The surface covered by the binder in this example lay along the helices of a four helix bundle protein from Gemmatimonas sp. It mixed small residues and exposed aromatic rings with charged side chains, chiefly arginine and glutamate. The binder was a helical minibinder of 91 residues.

Target sequence: MQNPTNLQVYHRAIDFAAAVHRLARRIRTADAPGLANQLARAAASIPANIAEGVGHPNPGRCPFHLGVAIASGFEVETHLRLARKIGCAVGTLDPVLDELDQIRRMLYTLREYNIRRLGRGTGAPDGAPLMTRQGAGRRGSGSGGKSLPPSP

Starting binder sequence: MVEELDELFPDYEEAQPEKYAFARRKIEAGEFDASNLQIAFSMAGFATAMGNLEAMKFMEEVFDEYEKNGVDISLMSAVQEVRERVRRAEQ

Structure prediction before any mutation:
């Protein structure tokens, strides 16, 4: 169980969610009903699931929650691109989308780290029948990152 | 399509039960409009994060249905990532 406040990705996700929240406040309900709320909720879900995953007392839940955080990132991208396309949130979204991409890359790495940690205690779970078509695998051992404390 | 969805996304259903239920209803009804695109991209991102190639291939079929319905999704990161990963796995 880790303290999420020790993770760079958690702090970046908090700052990102705050920035997205400010953008969402500029979205008029008449132009796009519900979009602002959905955008803000999806953005807040990223750091919330990072914290839930890394702070969970059962380490087997961490990759699951990090998967939710990653999925929420794609929801945020969808809402941002929609808002730009319908003219509700004009201006430069490229820096926001770039930061989101960076956060997602960090989340993939953190998730792989936590999976390898579980694998040291147990074998990787076998895939469901449909997973056999893609080649189950422990795709690489996620080399490279430093383990453990201090984490990023 | 719906039976395959149920086989491929049990972890997503656990994580996001309301979004899953909504996506399931839309797919069962053959409704591929822009109103819930964020959920499709959420599911694709989850499949990618989990490394589930069969789920990613399923999402390609879903994305094809959106495109048939006139929803231009080709530039979305979730779509590009799924298509790239499936293509690489086939090489």
């Amino acid at each position: 169980m880790q303290n999420p406040t020790n993770l760079q990705v958690y702090h970046r996700a908090i700052d990102f969610a705050a920035a997205v929240h400010r953008l969402a406040r500029r979205i008029r309900t008449a132009d796009a009903p519900g979009l602002a709320n959905q955008l803000a909720r999806a953005a807040a879900s990223i750091p919330a699931n990072i914290a839930e995953g890394v702070g969970h007392p059962n380490p087997g839940r961490c990759p699951f929650h990090l998967g939710v955080a990653i999925a929420s990132g794609f929801e945020v991208e969808t809402h941002l691109r929609l808002a730009r396309k319908i003219g509700c949130a004009v201006g430069t979204l490229d820096p926001v989308l770039d930061e989101l991409d960076q956060i997602r890359r960090m989340l993939y790495t953190l998730r792989e780290y936590n999976i390898r940690r579980l694998g040291r205690g147990t074998g990787a779970p076998d895939g469901a029948p449909l997973m056999t078509r893609q080649g189950a695998g422990r795709r690489g051992s996620g080399s490279g990152g430093k383990s453990l404390p201090p984490s990023p | 399509m719906v039976e395959e969805l149920d086989e491929l996304f049990p972890d997503y259903e656990e994580a996001q039960p309301e979004k899953y239920a909504f996506a399931r209803r839309k797919i069962e009804a053959g409704e591929f409009d822009a109103s819930n695109l964020q959920i499709a991209f959420s599911m694709a991102g989850f499949a990618t994060a989990m490394g589930n190639l069969e789920a990613m291939k399923f999402m390609e079929e879903v994305f094809d249905e959106y495109e048939k319905n006139g929803v231009d999704i080709s530039l979305m990161s979730a779509v590009q990532e799924v298509r790239e990963r499936v293509r690489r796995a086939e090489q």

In each round, one or two substitutions were made in the parent sequence, meaning the best binder so far, and the variant replaced that parent only if it ranked higher. However plausible they may seem, all the structures and binding effects described here were computed, and none was measured.

Round 1 made the substitution K19N in helix 3 of the binder. The starting design could not be placed reliably on the target, so Lys19 had no identifiable partners. Predicted binding was weaker, and the parent sequence was kept. Asparagine shortened the side chain and removed a positive charge, but the variant was also poorly placed, and the loss could not be traced to a contact.

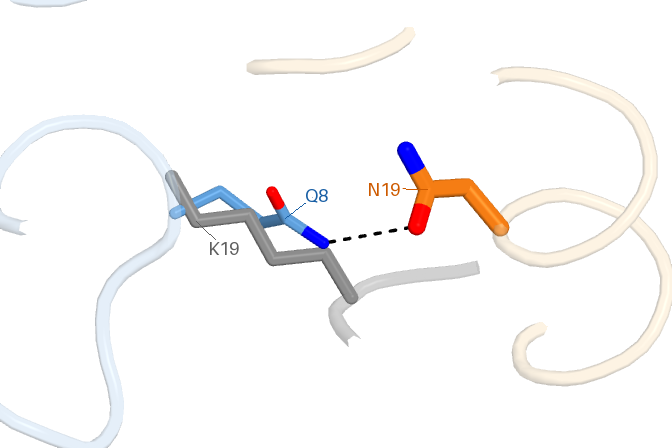
K19N near target Gln8, with the old binder laid onto the new pose, the old side chain in gray, the new one in orange and target residues in blue. The close-ups each come from a single predicted structure, whose polar contacts are dashed; the description keeps to bonds found in a majority of the models.

Round 2 reversed a charge in helix 5 with E54R, at a glutamate with no assignable contacts. Computed binding went down and the substitution was dropped. The variant had no dependable position on the target, which left the result without a structural explanation.

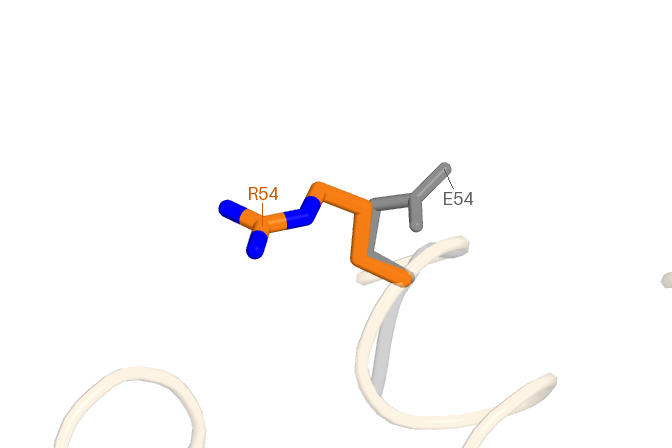
E54R, with the old binder laid onto the new pose and no target residue close enough to be drawn.

In round 3, A78G removed the methyl group of Ala78, a helix 6 residue whose partners were likewise unknown. The modelled interaction got weaker, so alanine stayed. No trustworthy contacts emerged, although the flexibility of glycine tends to destabilize helices and may have contributed.

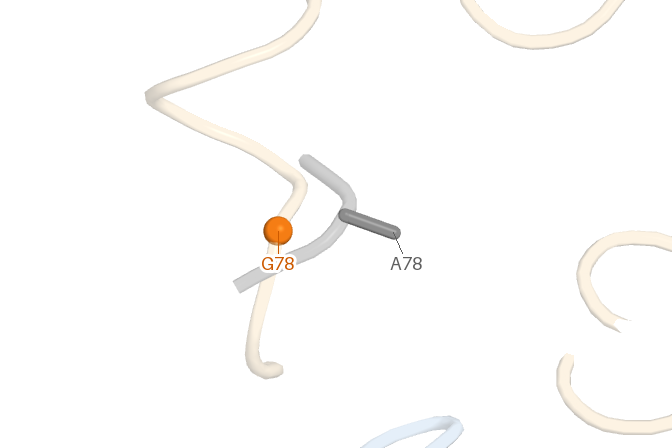
A78G, shown with the old binder superposed on the new pose and no target residue within drawing range.

Round 4 combined F41L in helix 4 with R85F in helix 6, removing one aromatic ring and introducing another. Neither original residue had a defined partner. Predicted binding was weaker and both substitutions were discarded. With the docking still uncertain, the loss could not be assigned to either one.

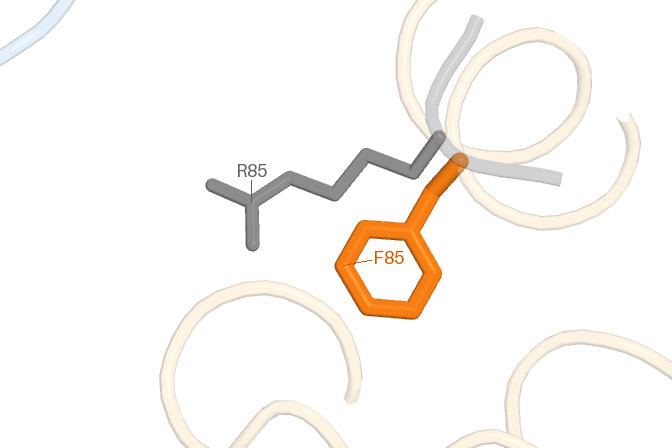
R85F, with the old binder overlaid on the new pose and no target residue near enough to show.

Round 5 introduced two charges, T48K in helix 4 and M76E in a loop, again at positions with no established contacts. Computed binding went down, leaving the parent sequence in place. The model gave no reliable sign that either charge had found a partner.

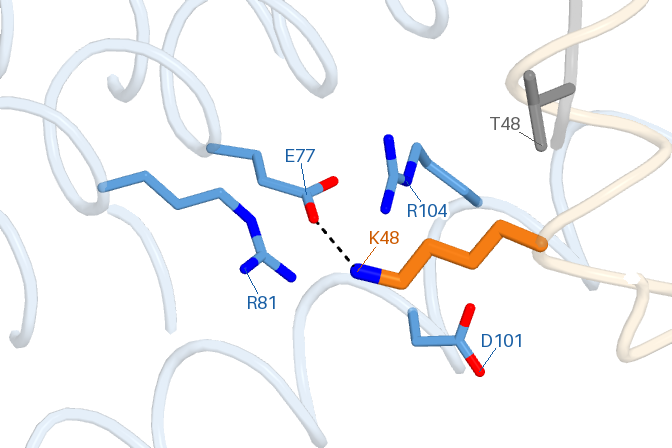
T48K with target Glu77, Arg81, Asp101 and Arg104, the old binder laid onto the new pose.

Round 6 returned to binder Glu54, still without a known partner, and made E54K. Predicted binding was about the same, and the variant, which also lacked a settled position, was not adopted. Since lysine and arginine both reverse the charge, charge alone probably did not explain the loss in round 2.

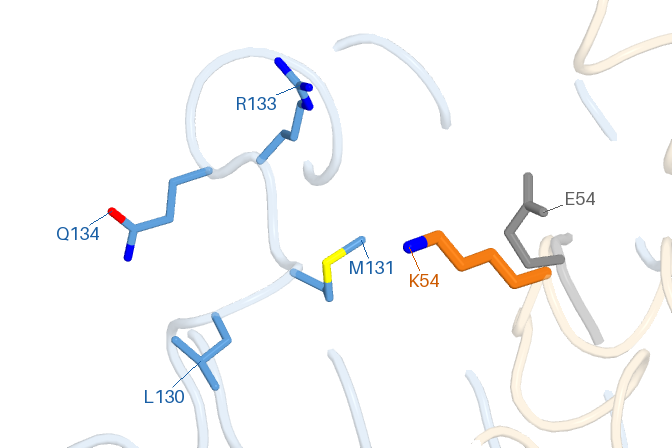
E54K with target Leu130, Met131, Arg133 and Gln134.

Round 7 paired M50D in helix 4 with E54Q. What the old residues touched could not be determined. The modelled interaction was essentially unchanged, and the parent sequence was retained. Neither design docked convincingly, so the tie said little about what these positions would tolerate in a formed interface.

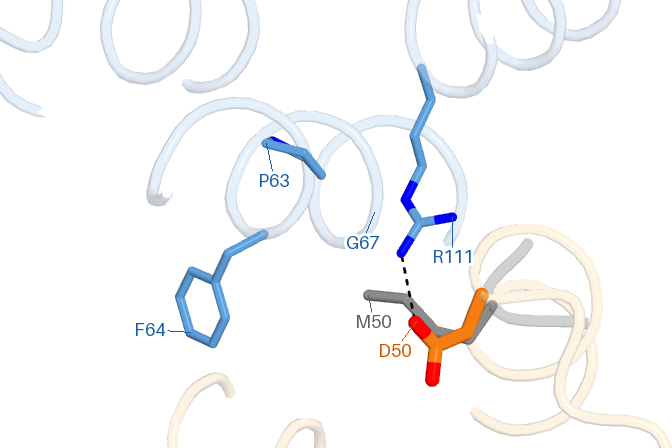
M50D with target Pro63, Phe64, Gly67 and Arg111.

In round 8, A78D put a carboxylate in place of binder Ala78, whose surroundings remained undefined. The modelled interaction got weaker and the variant was set aside. There were no reliable contacts to interpret, but aspartate, like glycine, is both less hydrophobic than alanine and a poorer helix former, and either property could have mattered.

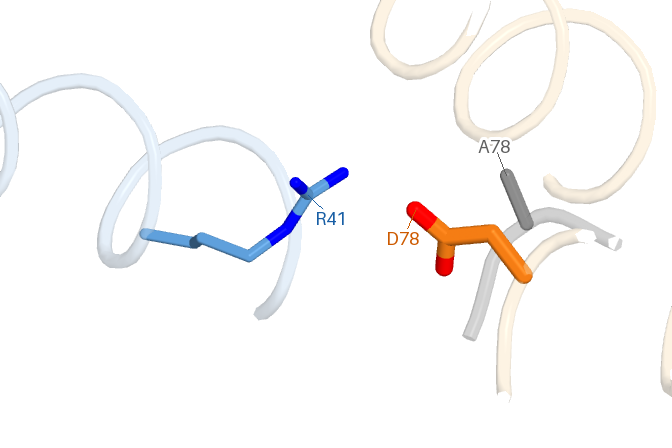
A78D near target Arg41, with the old binder laid onto the new pose.

Round 9 made Q38A in helix 4 together with A78V in helix 6, neither old residue having an assignable contact. Predicted binding was far stronger, and the variant became the parent sequence. The binder now took up a defined position, with its Ala38 against target Thr78 and His79 and its Val78 against target Phe74.

Trimming glutamine to alanine may have let helix 4 approach the target more closely, while valine offered more nonpolar surface to an exposed aromatic ring. A preference for hydrophobic bulk at binder position 78 would also fit the losses with glycine and aspartate. Neither substitution was tested alone, however, so the credit belonged to the pair.

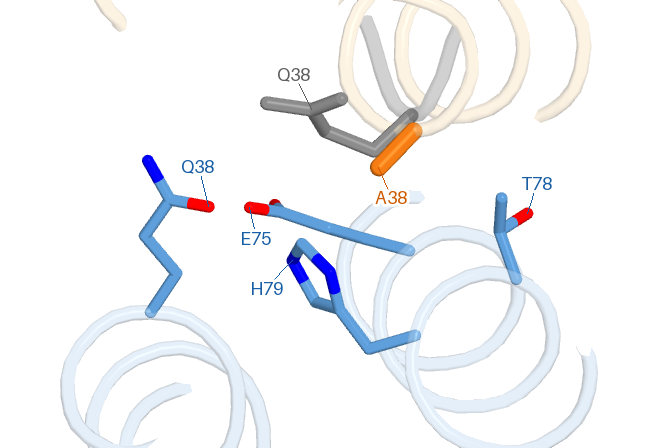
Binder substitution Q38A with the target's own Gln38, Glu75, Thr78 and His79.

Round 10 made S42N in helix 4, where Ser42 only grazed target Ala71 and Glu75. The modelled interface improved, and the substitution was carried forward. Asn42 rested against target Ala71 and formed a hydrogen bond to Glu75, suggesting that the longer amide spanned a gap that serine could not. The binder also shifted: its Met50 met target Arg111, and its Glu81 replaced its Thr48 as a hydrogen bond partner of target Tyr108. Some of the gain may have come from this rearrangement.

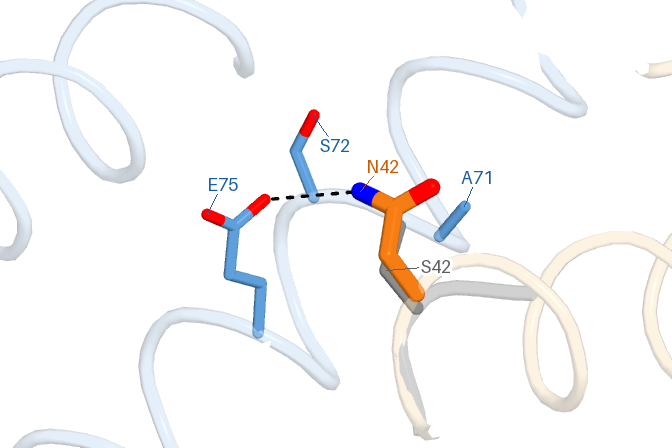
S42N with target Ala71, Ser72 and Glu75.

Round 11 made F46V, one turn further along helix 4. The ring of Phe46 had lain across target Phe64, Gly67, Val68 and Ala71. Computed binding went down sharply, and phenylalanine was kept. The variant no longer had a well-defined place on the target. Glycine and alanine leave a shallow hollow on a helix surface, and valine was probably too short to fill this one as the ring had.

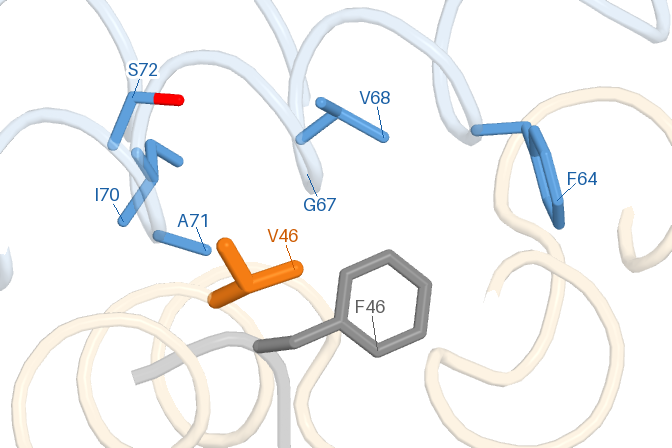
F46V with target Phe64, Gly67, Val68 and Ala71, the variant laid onto the earlier design's pose.

In round 12, A49V enlarged another helix 4 residue. Ala49 had sat against target Gly67 and Ile70, with its backbone hydrogen bonded to target Arg111. The modelled interface deteriorated greatly and the variant was rejected. Val49 kept the backbone bond and touched target Ile70, Tyr108 and Arg111, but it left Gly67 as the binder moved. The branched side chain probably did not fit where the helices came close, so its new contacts may have reflected displacement from a better arrangement.

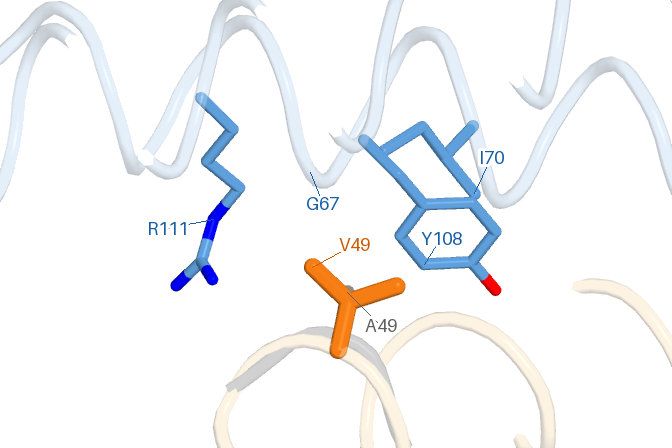
A49V with target Gly67, Ile70, Tyr108 and Arg111, the old binder laid onto the new pose.

Round 13 made M50P at the adjacent position, where methionine had contacted target Phe64 and Arg111. Predicted binding was far weaker, so Met50 stayed. The proline variant could not be docked with confidence. Proline lacks both the reach of methionine and the amide hydrogen used in helical hydrogen bonding, so lost packing and a distorted helix 4 were both plausible causes.

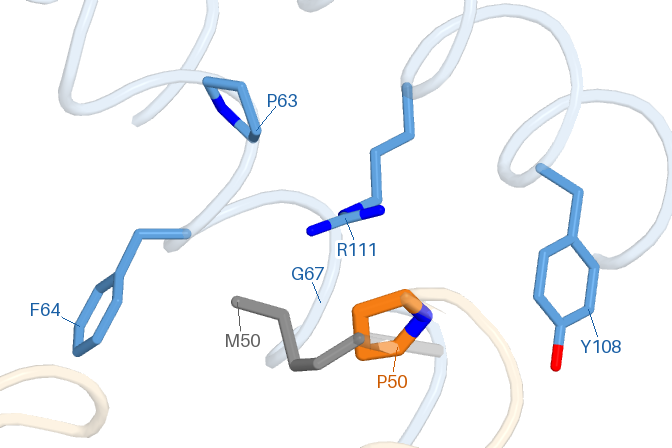
M50P with target Pro63, Phe64, Gly67, Tyr108 and Arg111, the variant laid onto the earlier design's pose.

Round 14 removed two negative charges through D11N in helix 2 and E81L in helix 6. Asp11 had leaned on target Phe64, and Glu81 had made a hydrogen bond to target Tyr108. The modelled interaction got much weaker, and neither substitution was kept.

Asn11 still touched target Phe64, whereas Leu81 only brushed target Phe74 and Tyr108. The binder shifted and its Met50 lost contact with target Arg111. New contacts, from binder Asn42 to the backbone of target Ala71 and from binder Met76 to target Glu77, evidently did not compensate. The missing hydrogen bond to the tyrosine was a reasonable suspect, but an effect of D11N could not be excluded.

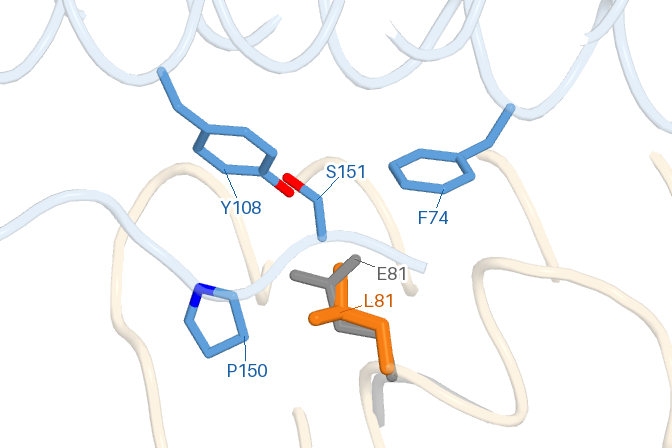
E81L with target Phe74, Tyr108, Pro150 and Ser151.

Round 15 made F41M in helix 4, where Phe41 had rested on target Thr78. Computed binding went up, and this variant became the parent sequence. Met41 retained the same partner while the binder resettled, bringing its Met76 onto target Thr78 and taking its Ala49 off target Gly67. A flexible, unbranched side chain may have allowed a closer fit around the threonine than the rigid ring did. The leucine of round 4 offered no clean comparison, having accompanied another substitution in a poorly docked parent.

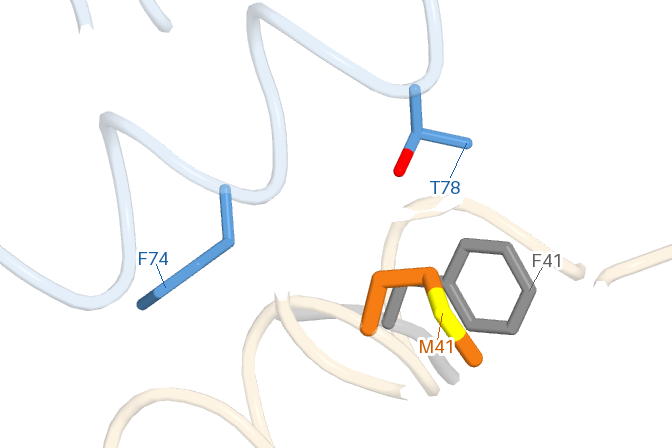
F41M with target Phe74 and Thr78.

Round 16 combined E14D in helix 2 with S77Y in helix 6. Glu14 had formed a salt bridge with target Arg61. Ser77 had touched target Phe74 and made hydrogen bonds to target Glu77 through both its backbone and its side chain. Predicted binding was much weaker, and the pair was discarded.

Asp14 preserved the salt bridge. Tyr77 kept the backbone bond and lay against target Phe74, Glu77 and Asp101, but the side-chain hydrogen bond was gone. Elsewhere, binder Asn42 gained a hydrogen bond to the backbone of target Ala71, and binder Thr48 gained one to target Tyr108. Exchanging a compact, well-placed hydroxyl for a bulky ring may have outweighed these additions, although the shorter acid at binder position 14 could also have contributed.

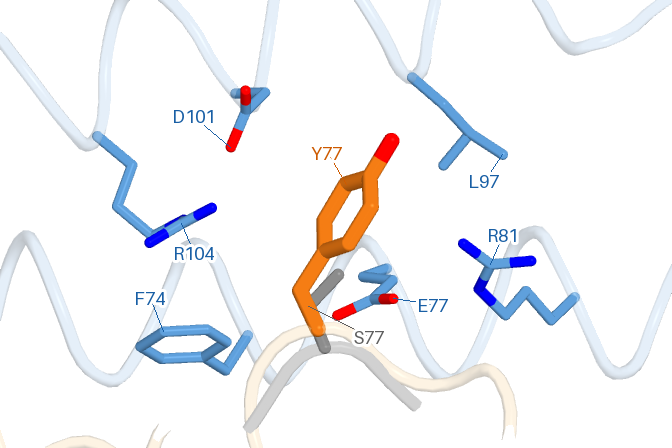
S77Y with target Phe74, Glu77, Arg81, Leu97, Asp101 and Arg104.

Round 17 changed two loop residues with Q16D and M76T. Gln16 had contacted target Val68, and Met76 had lain against target Thr78 and Arg81. Computed binding stayed about level, so the parent sequence stood. Asp16 had no persistent partner, and Thr76 made only glancing contact with target Glu77, Thr78 and Arg81. Binder Ser77 also lost its packing against target Phe74. These losses may have been offset by a new salt bridge from binder Asp72 to target Lys85, and by new packing of binder Asn42 and Ala49 against target Glu75 and Gly67, respectively.

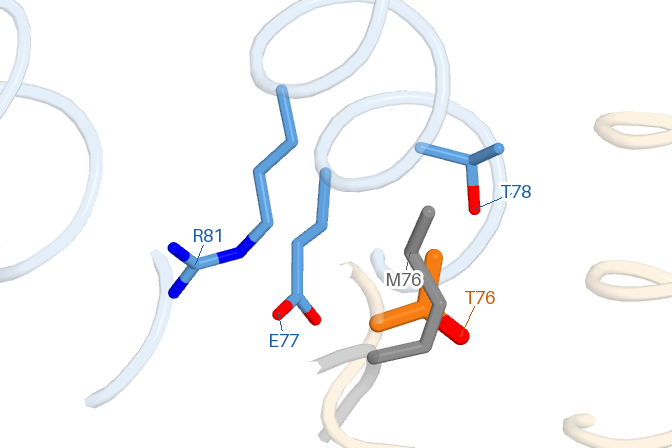
M76T with target Glu77, Thr78 and Arg81.

Round 18 made L37Q in helix 4, where Leu37 had touched target Thr78. The modelled interaction was about as strong as before, and leucine was retained. Gln37 made the same contact, which suggested that this position did not strictly require a hydrophobic side chain.

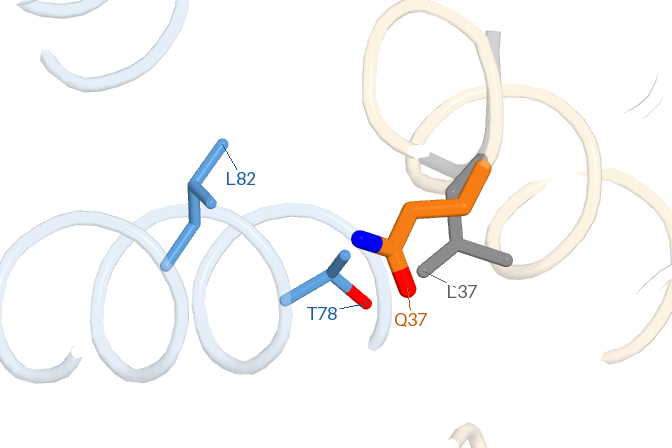
L37Q with target Thr78 and Leu82.

The best design overall was the variant from round 15, which carried Q38A, F41M, S42N and A78V. Its predicted binding was far stronger than that of the starting design, and its interface was modelled with confidence.

Final binder sequence: MVEELDELFPDYEEAQPEKYAFARRKIEAGEFDASNLAIAMNMAGFATAMGNLEAMKFMEEVFDEYEKNGVDISLMSVVQEVRERVRRAEQ

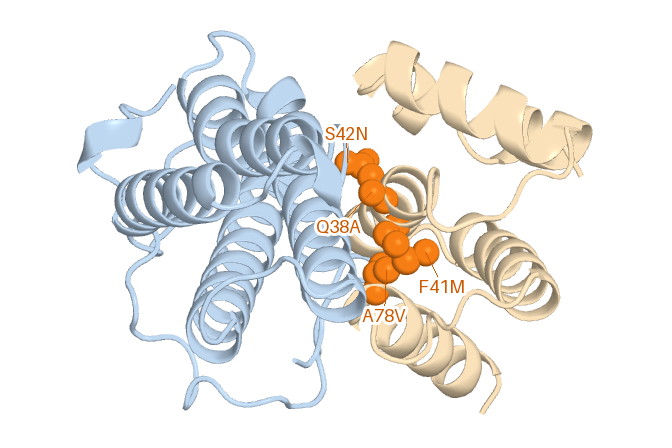
The whole final complex, with the target in pale blue, the binder in pale orange and the side chains that differ from the start as orange spheres.

Taken together, the predictions favored a binder whose helix 4 matched the target's contours in side-chain size. That meant flexible methionine at position 41 against target Thr78, asparagine at 42 to hydrogen bond with target Glu75, and a large aromatic ring at 46 over target Gly67 and Val68. Further along, they favored a small alanine at 49 beside target Ile70 and methionine at 50 against target Phe64 and Arg111. Alanine at binder position 38 and valine at 78 were favored as a pair, meeting target Thr78 and His79 and target Phe74, respectively.

Around this packing, the best model held salt bridges from binder Glu14 to target Arg61 and from binder Lys19 to target Glu75, along with hydrogen bonds from binder Ser77 to target Glu77. Binder position 37 tolerated glutamine, and loop positions 16 and 76 tolerated the one pair of substitutions tried in the docked complex. The predictions most clearly disfavored shrinking binder Phe46 to valine, enlarging Ala49 to valine and placing proline at position 50. With less certainty, because each came with a second substitution, they also argued against a bulky ring at binder position 77 and the loss of the hydrogen-bonding carboxylate at 81.